Interviewer: The target is hydrogenase maturation factor HypA from a Calditrichota bacterium: MHEMSIAMNILDIVERTAQVNGAAAVKDIFIDVGALAGVMIPSLEFGLEVAKRNTRARLAAIHIREIEGRGRCPTCGGTFPMGFYIEPCPQCEDSYLSMTSGNELRVREIEVEKN

The starting nanobody, numbered sequentially along its chain, is: QVQLQESGGGLVAAGGSLRLSCAASGNTFGIHAMGWYRQAPGKERELVASINNGGTTYYADSVKGRFTISRDNAKNTVYLAMASLKPEDTAVYYCAAADGPGPGGRQVVFINPDYWGQGTQVTVSS

Predicted complex (target, then binder):
Amino acid sequence: MHEMSIAMNILDIVERTAQVNGAAAVKDIFIDVGALAGVMIPSLEFGLEVAKRNTRARLAAIHIREIEGRGRCPTCGGTFPMGFYIEPCPQCEDSYLSMTSGNELRVREIEVEKN
Amino acid sequence: QVQLQESGGGLVAAGGSLRLSCAASGNTFGIHAMGWYRQAPGKERELVASINNGGTTYYADSVKGRFTISRDNAKNTVYLAMASLKPEDTAVYYCAAADGPGPGGRQVVFINPDYWGQGTQVTVSS
């Protein structure tokens, strides 16, 4: 359900981009998904296969890049891997990491055949 | 990290020509496509041209036939040759690059490229 709504929004972006740029067909869709974005990638892939039907992207290959969660400690300024939304700084006793990556959910690019 | 540095902007009379350069430095191994955006005052940034590692190019309809994108792989540099310039081409021109595997051989239309340059101003006077 959540992933299906995301997939439909992604295909809306792809279809508008293809239309504006005069593309006859979309052959590849490249997507960034953060490890901490709350998205199950297999469910998103399924939703995208459904959502791309009857669009310029109906035959497109879907390419998902997972982006590592990372955070910065506001106390020491260090950057560390971040596996959870609330994660303590590994070096500072009373500080928590502020996420700097891992919440991505975006279309990076499409590859097209132009008319 | 990849850093993109544009050069070649400036003031030019209508009908004139300019050549923009974008040099990529840092960890450029994974770059599969580079391109140019522009942003005129009060307008949204628009994709102007792109070129992939295989030399396949894309052009926006507004510049087709007047602009040529090319690349020098030895220098990790991409060029935008702009001819028959119009006042409407006045904008800040940004270099952009996409990282990661691409299928190759097809035109690339960026939506959210991985890297941006700082921009170079092109002003076309009437």

Designer: Every structure and change in binding described here is a prediction rather than a measurement.

Interviewer: The first step is D99S in the binder's CDR3, where the aspartate only grazes target R65 and R108. What happens?

Designer: Predicted binding is about the same, so the starting design remains the current lead. S99 hydrogen-bonds to target R65 through backbone, while binder P103 loses contact with target D28. The acid seems dispensable here.

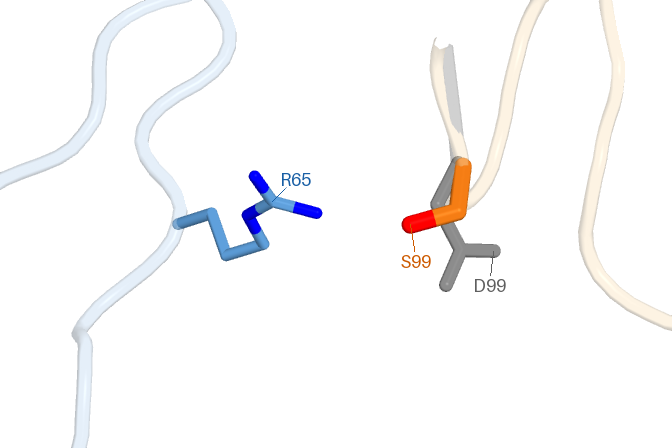
D99S beside target R65, with the old side chain gray, the new one orange and target residues blue. In every panel, a dashed line is a polar contact in that particular model; the text follows the consensus of the predictions, so the two can differ.

Interviewer: What about R106K+I111Y in CDR3? Binder R106 rests against target K27 and E111 and forms a salt bridge with D28. Binder I111 touches target T17 and V107 and pairs backbones with R108.

Designer: The variant is predicted to bind worse, and no reliable pose emerges. Tyrosine may crowd the isoleucine's site, or lysine may replace arginine poorly.

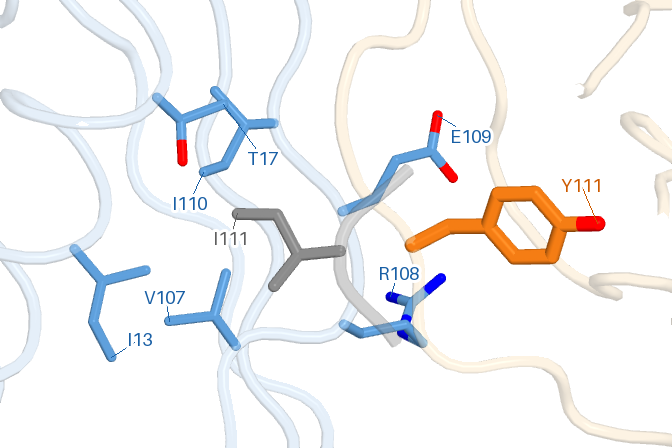
I111Y with target I13, T17 and V107 through I110.

Interviewer: And Y58Q+Y59R in CDR2? Binder Y58 lies against target N21 and hydrogen-bonds to it, while Y59 makes a backbone hydrogen bond to target K114.

Designer: There is little predicted change, and the lead stays. Q58 only brushes N21 and K114, but R59 keeps the backbone bond and binder V109 now reaches N21, which may compensate.

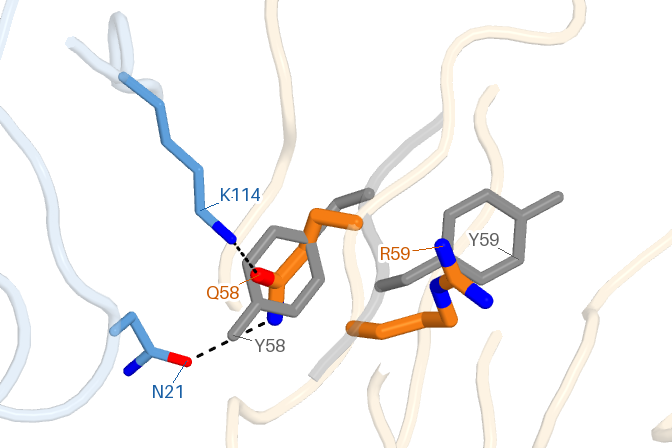
Y58Q+Y59R with target N21 and K114.

Interviewer: How does Q107P fare in CDR3? The glutamine's backbone hydrogen-bonds to that of target V112.

Designer: It brings a predicted gain and becomes the current lead. Proline keeps that bond and adds side-chain contact with V112. Binder Y58 also settles against V112, and G104 gains a backbone bond to target E111, though a few other contacts slip. The ring probably stiffens the loop while covering the hydrophobic valine.

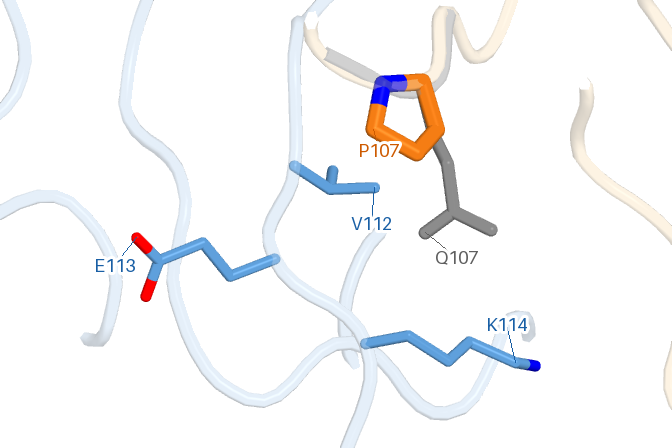
Q107P with target V112, E113 and K114.

Interviewer: What does D99S do on this lead, where binder D99 has a backbone hydrogen bond to target R65?

Designer: Predicted binding again hardly moves, and the mutation is left out. Serine keeps the bond, which apparently needs no acidic side chain.

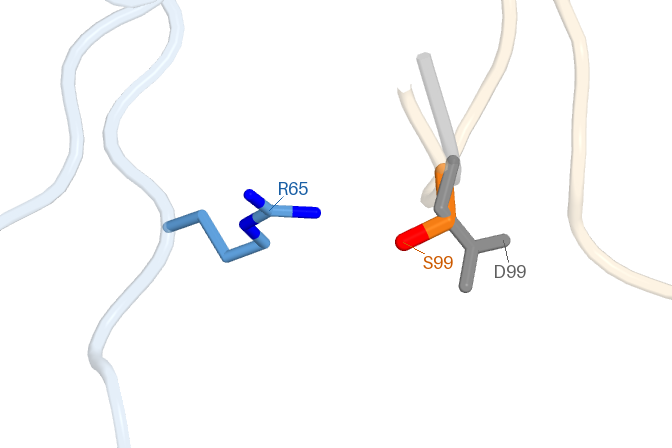
D99S next to target R65.

Interviewer: Take Y58V. The binder's tyrosine now contacts target N21, V112 and K114, and hydrogen-bonds to N21's backbone.

Designer: That is a predicted loss. Valine scarcely reaches N21, and binder K64 sits near the like-charged target K114. Valine is probably too short to cover this patch. Glutamine was tolerated, but alongside Y59R and before P107 arrived.

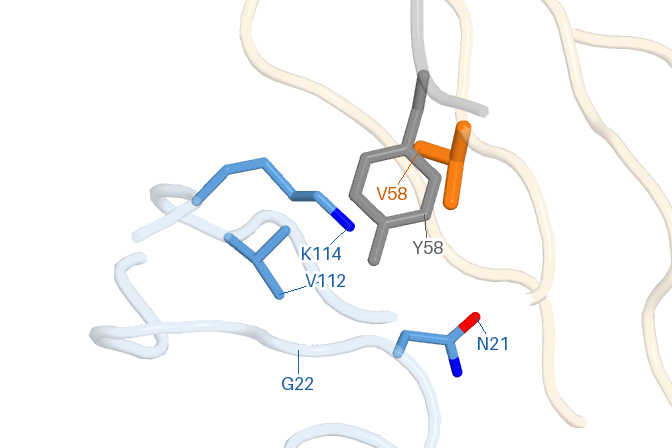
Y58V with target N21, G22, V112 and K114.

Interviewer: And D114R in CDR3? The binder's aspartate forms a salt bridge with target R65 but also lies near the acidic target D32.

Designer: It is predicted to bind worse. The new arginine puts positive charge beside R65, and a fresh salt bridge from binder D99 to R65 evidently does not make up for it. Pairing with R65 seems to matter more than avoiding D32.

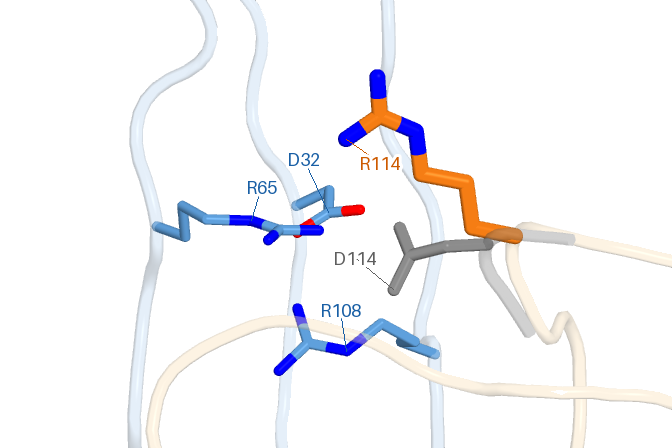
D114R with target D32, R65 and R108.

Interviewer: What of P107L+D114Y? Binder P107 holds target V112 by backbone and ring, and D114 pairs with target R65.

Designer: The predicted loss is large, and the binder cannot be placed with confidence. Losing the proline's rigidity and the aspartate's charge could both contribute, but their shares are unknown.

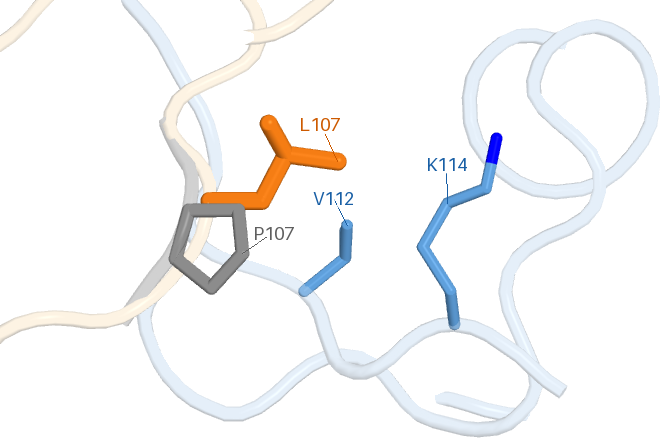
P107L with target V112 and K114.

Interviewer: Consider R106K+I111F. Binder R106 lies along target K27 and forms salt bridges with D28 and E111. Binder I111 nestles against target I13, T17 and V107, its backbone bonded to R108.

Designer: This is predicted to bind far worse, with no dependable pose. An aromatic ring may not fit between the target's helix and strand. However, both aromatic substitutions came with R106K, so the lysine could equally be responsible.

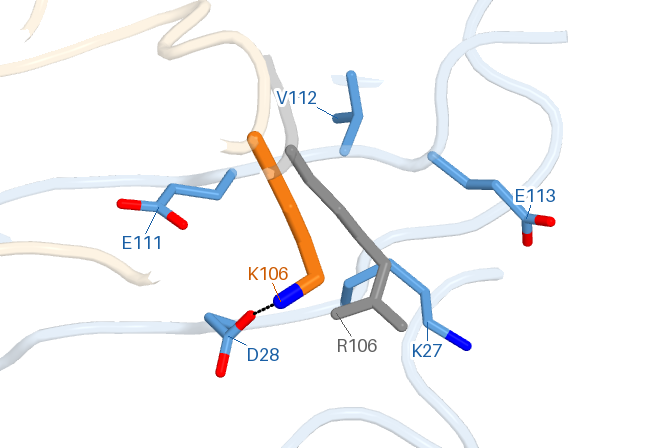
R106K with target K27, D28, E111, V112 and E113.

Interviewer: How about A98N+D99R in CDR3? Binder A98 hardly reaches target E109, and D99 has its backbone bond to target R65.

Designer: The pair is predicted to bind better and becomes the current lead. N98 lies against target R108 and hydrogen-bonds to E109, while R99 only skims R65 and R108. Binder Y58 shifts off target V112. The asparagine's reach and polar amide offer a plausible reason, though neither mutation is tested alone.

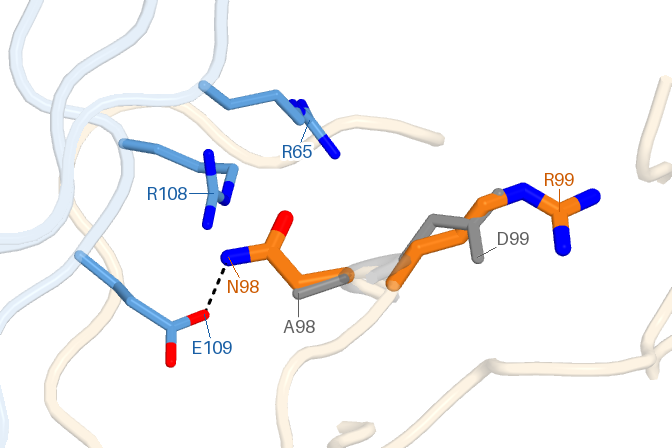
A98N+D99R with target R65, R108 and E109.

Interviewer: Then R106G+V108I, both in CDR3? In this lead, binder R106 rests on target K27 despite their like charges, and binder V108 touches target E109.

Designer: The result is a predicted loss. G106 makes a backbone bond to target E111, and I108 still touches E109. Losing the arginine's long side chain may cost more than relieving the repulsion gains, or isoleucine may fit less well.

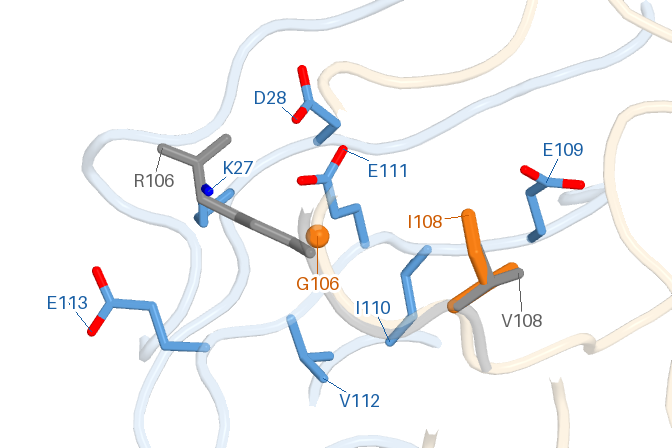
R106G+V108I with target K27, D28 and E109 through E113.

Interviewer: What happens with Y58F+N98L? Binder Y58 touches target N21 and K114 and hydrogen-bonds to N21. Binder N98 touches target R108 and hydrogen-bonds to E109.

Designer: This variant is predicted to bind worse. F58 covers target N21, V112 and K114, and L98 sits against R108 and E109, but both hydrogen bonds disappear. Hydrophobic contact seems a poor substitute at one or both sites.

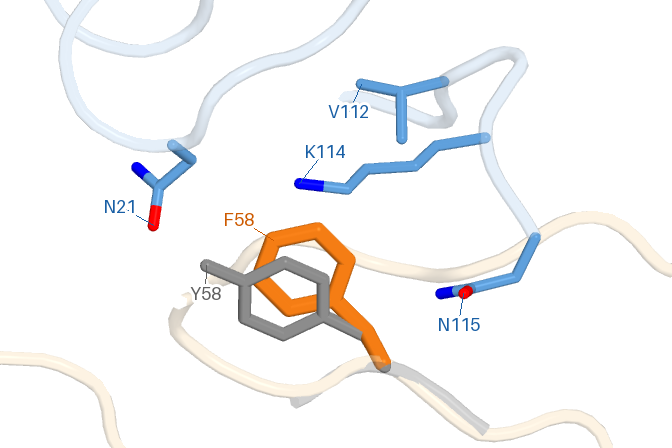
Y58F with target N21, V112, K114 and N115.

Interviewer: And F110W in CDR3? The binder's phenylalanine makes only slight contact with target R108 and E109.

Designer: There is a large predicted loss. Tryptophan presses against E109, binder N98 loses contact with target R108, and binder R106 gains a salt bridge to target E111. These contacts do not explain so large a drop. The bigger ring may disturb the loop's own shape.

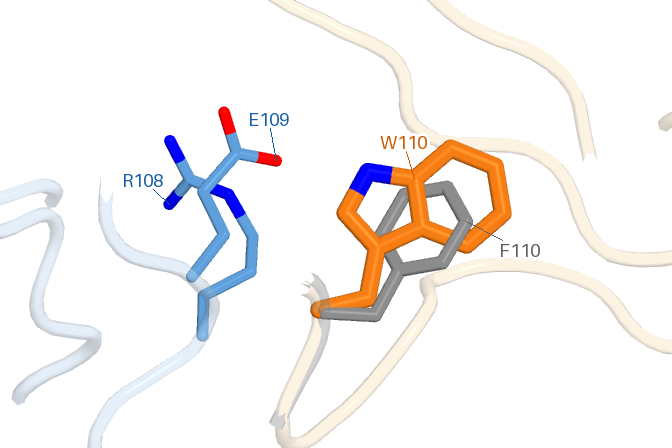
F110W with target R108 and E109.

Interviewer: What about V109S+F110N? Binder V109 pairs backbones with target I110 and sits against I110 and V112, while F110 is only marginally in contact.

Designer: It is predicted to bind far worse, and no trustworthy pose is found. Serine would give up hydrophobic contact with the target strand, and asparagine might remove support within the loop. Either could be the cause.

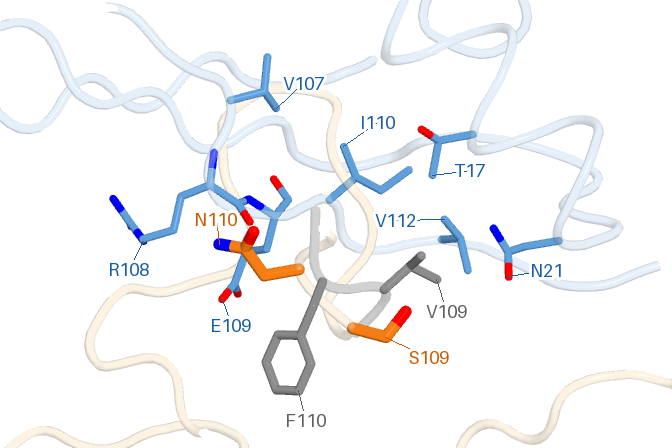
V109S+F110N laid onto the earlier design's pose, with target T17, N21, V107 through I110 and V112.

Interviewer: How does R99D+P103G do in CDR3? Binder R99 just grazes target R65 and R108, and P103 rests on target E111.

Designer: It gives a large predicted gain and becomes the current lead. The restored D99 still hardly touches those arginines, while G103 makes a backbone hydrogen bond to target E111. Binder R106 gains a backbone bond to E111 and a salt bridge with target E113, and binder V109 reaches target N21. Glycine offers flexibility and a backbone NH that proline lacks, which may let the loop settle closer. Removing positive charge near the arginines could also help, so neither mutation gets sole credit.

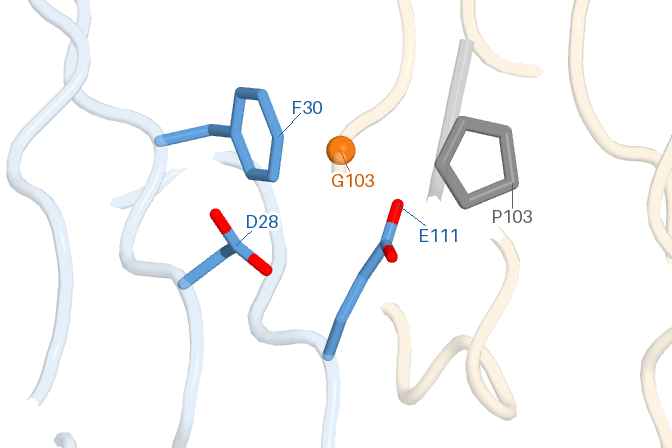
P103G with target D28, F30 and E111.

Interviewer: Which design is best overall?

Designer: That one, which carries A98N+P103G+Q107P relative to the start. It is predicted to bind far better than the starting nanobody, with a confidently modelled interface.

Its sequence is: QVQLQESGGGLVAAGGSLRLSCAASGNTFGIHAMGWYRQAPGKERELVASINNGGTTYYADSVKGRFTISRDNAKNTVYLAMASLKPEDTAVYYCAANDGPGGGGRPVVFINPDYWGQGTQVTVSS

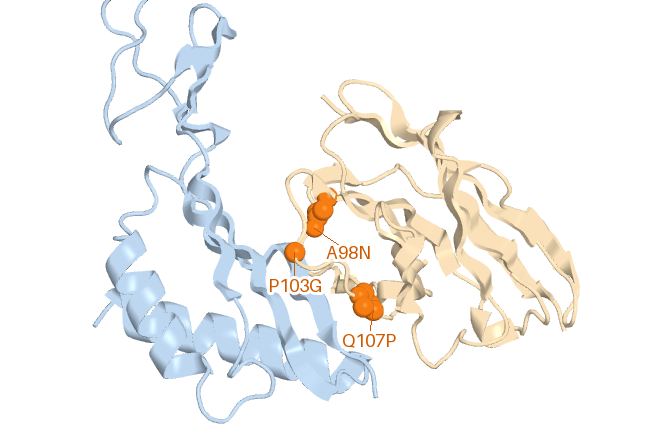
The final complex, with the target pale blue, the binder pale orange and side chains that differ from the start as orange spheres.

Interviewer: So what does this target want from a binder?

Designer: The predictions favor a CDR3 that pairs backbones with the target strand from R108 to V112, through binder P107, V109, I111 and N112. They favor proline at 107 and branched hydrophobic side chains at 109 and 111, covering target I13, T17, V107, I110 and V112.

Around that core, the best design has polar partners: binder H32 and N98 for target E109, G103 and G104 for E111, R106 for E113, D114 for R65, and Y58 for N21. Binder position 99 appears tolerant.

The predictions argue against valine at binder 58, arginine at 114 and tryptophan at 110. With less certainty, because the mutations came in pairs, they also disfavor aromatics at 111, replacing R106, making 109 and 110 polar, and stripping the hydrogen-bonding groups from 58 and 98.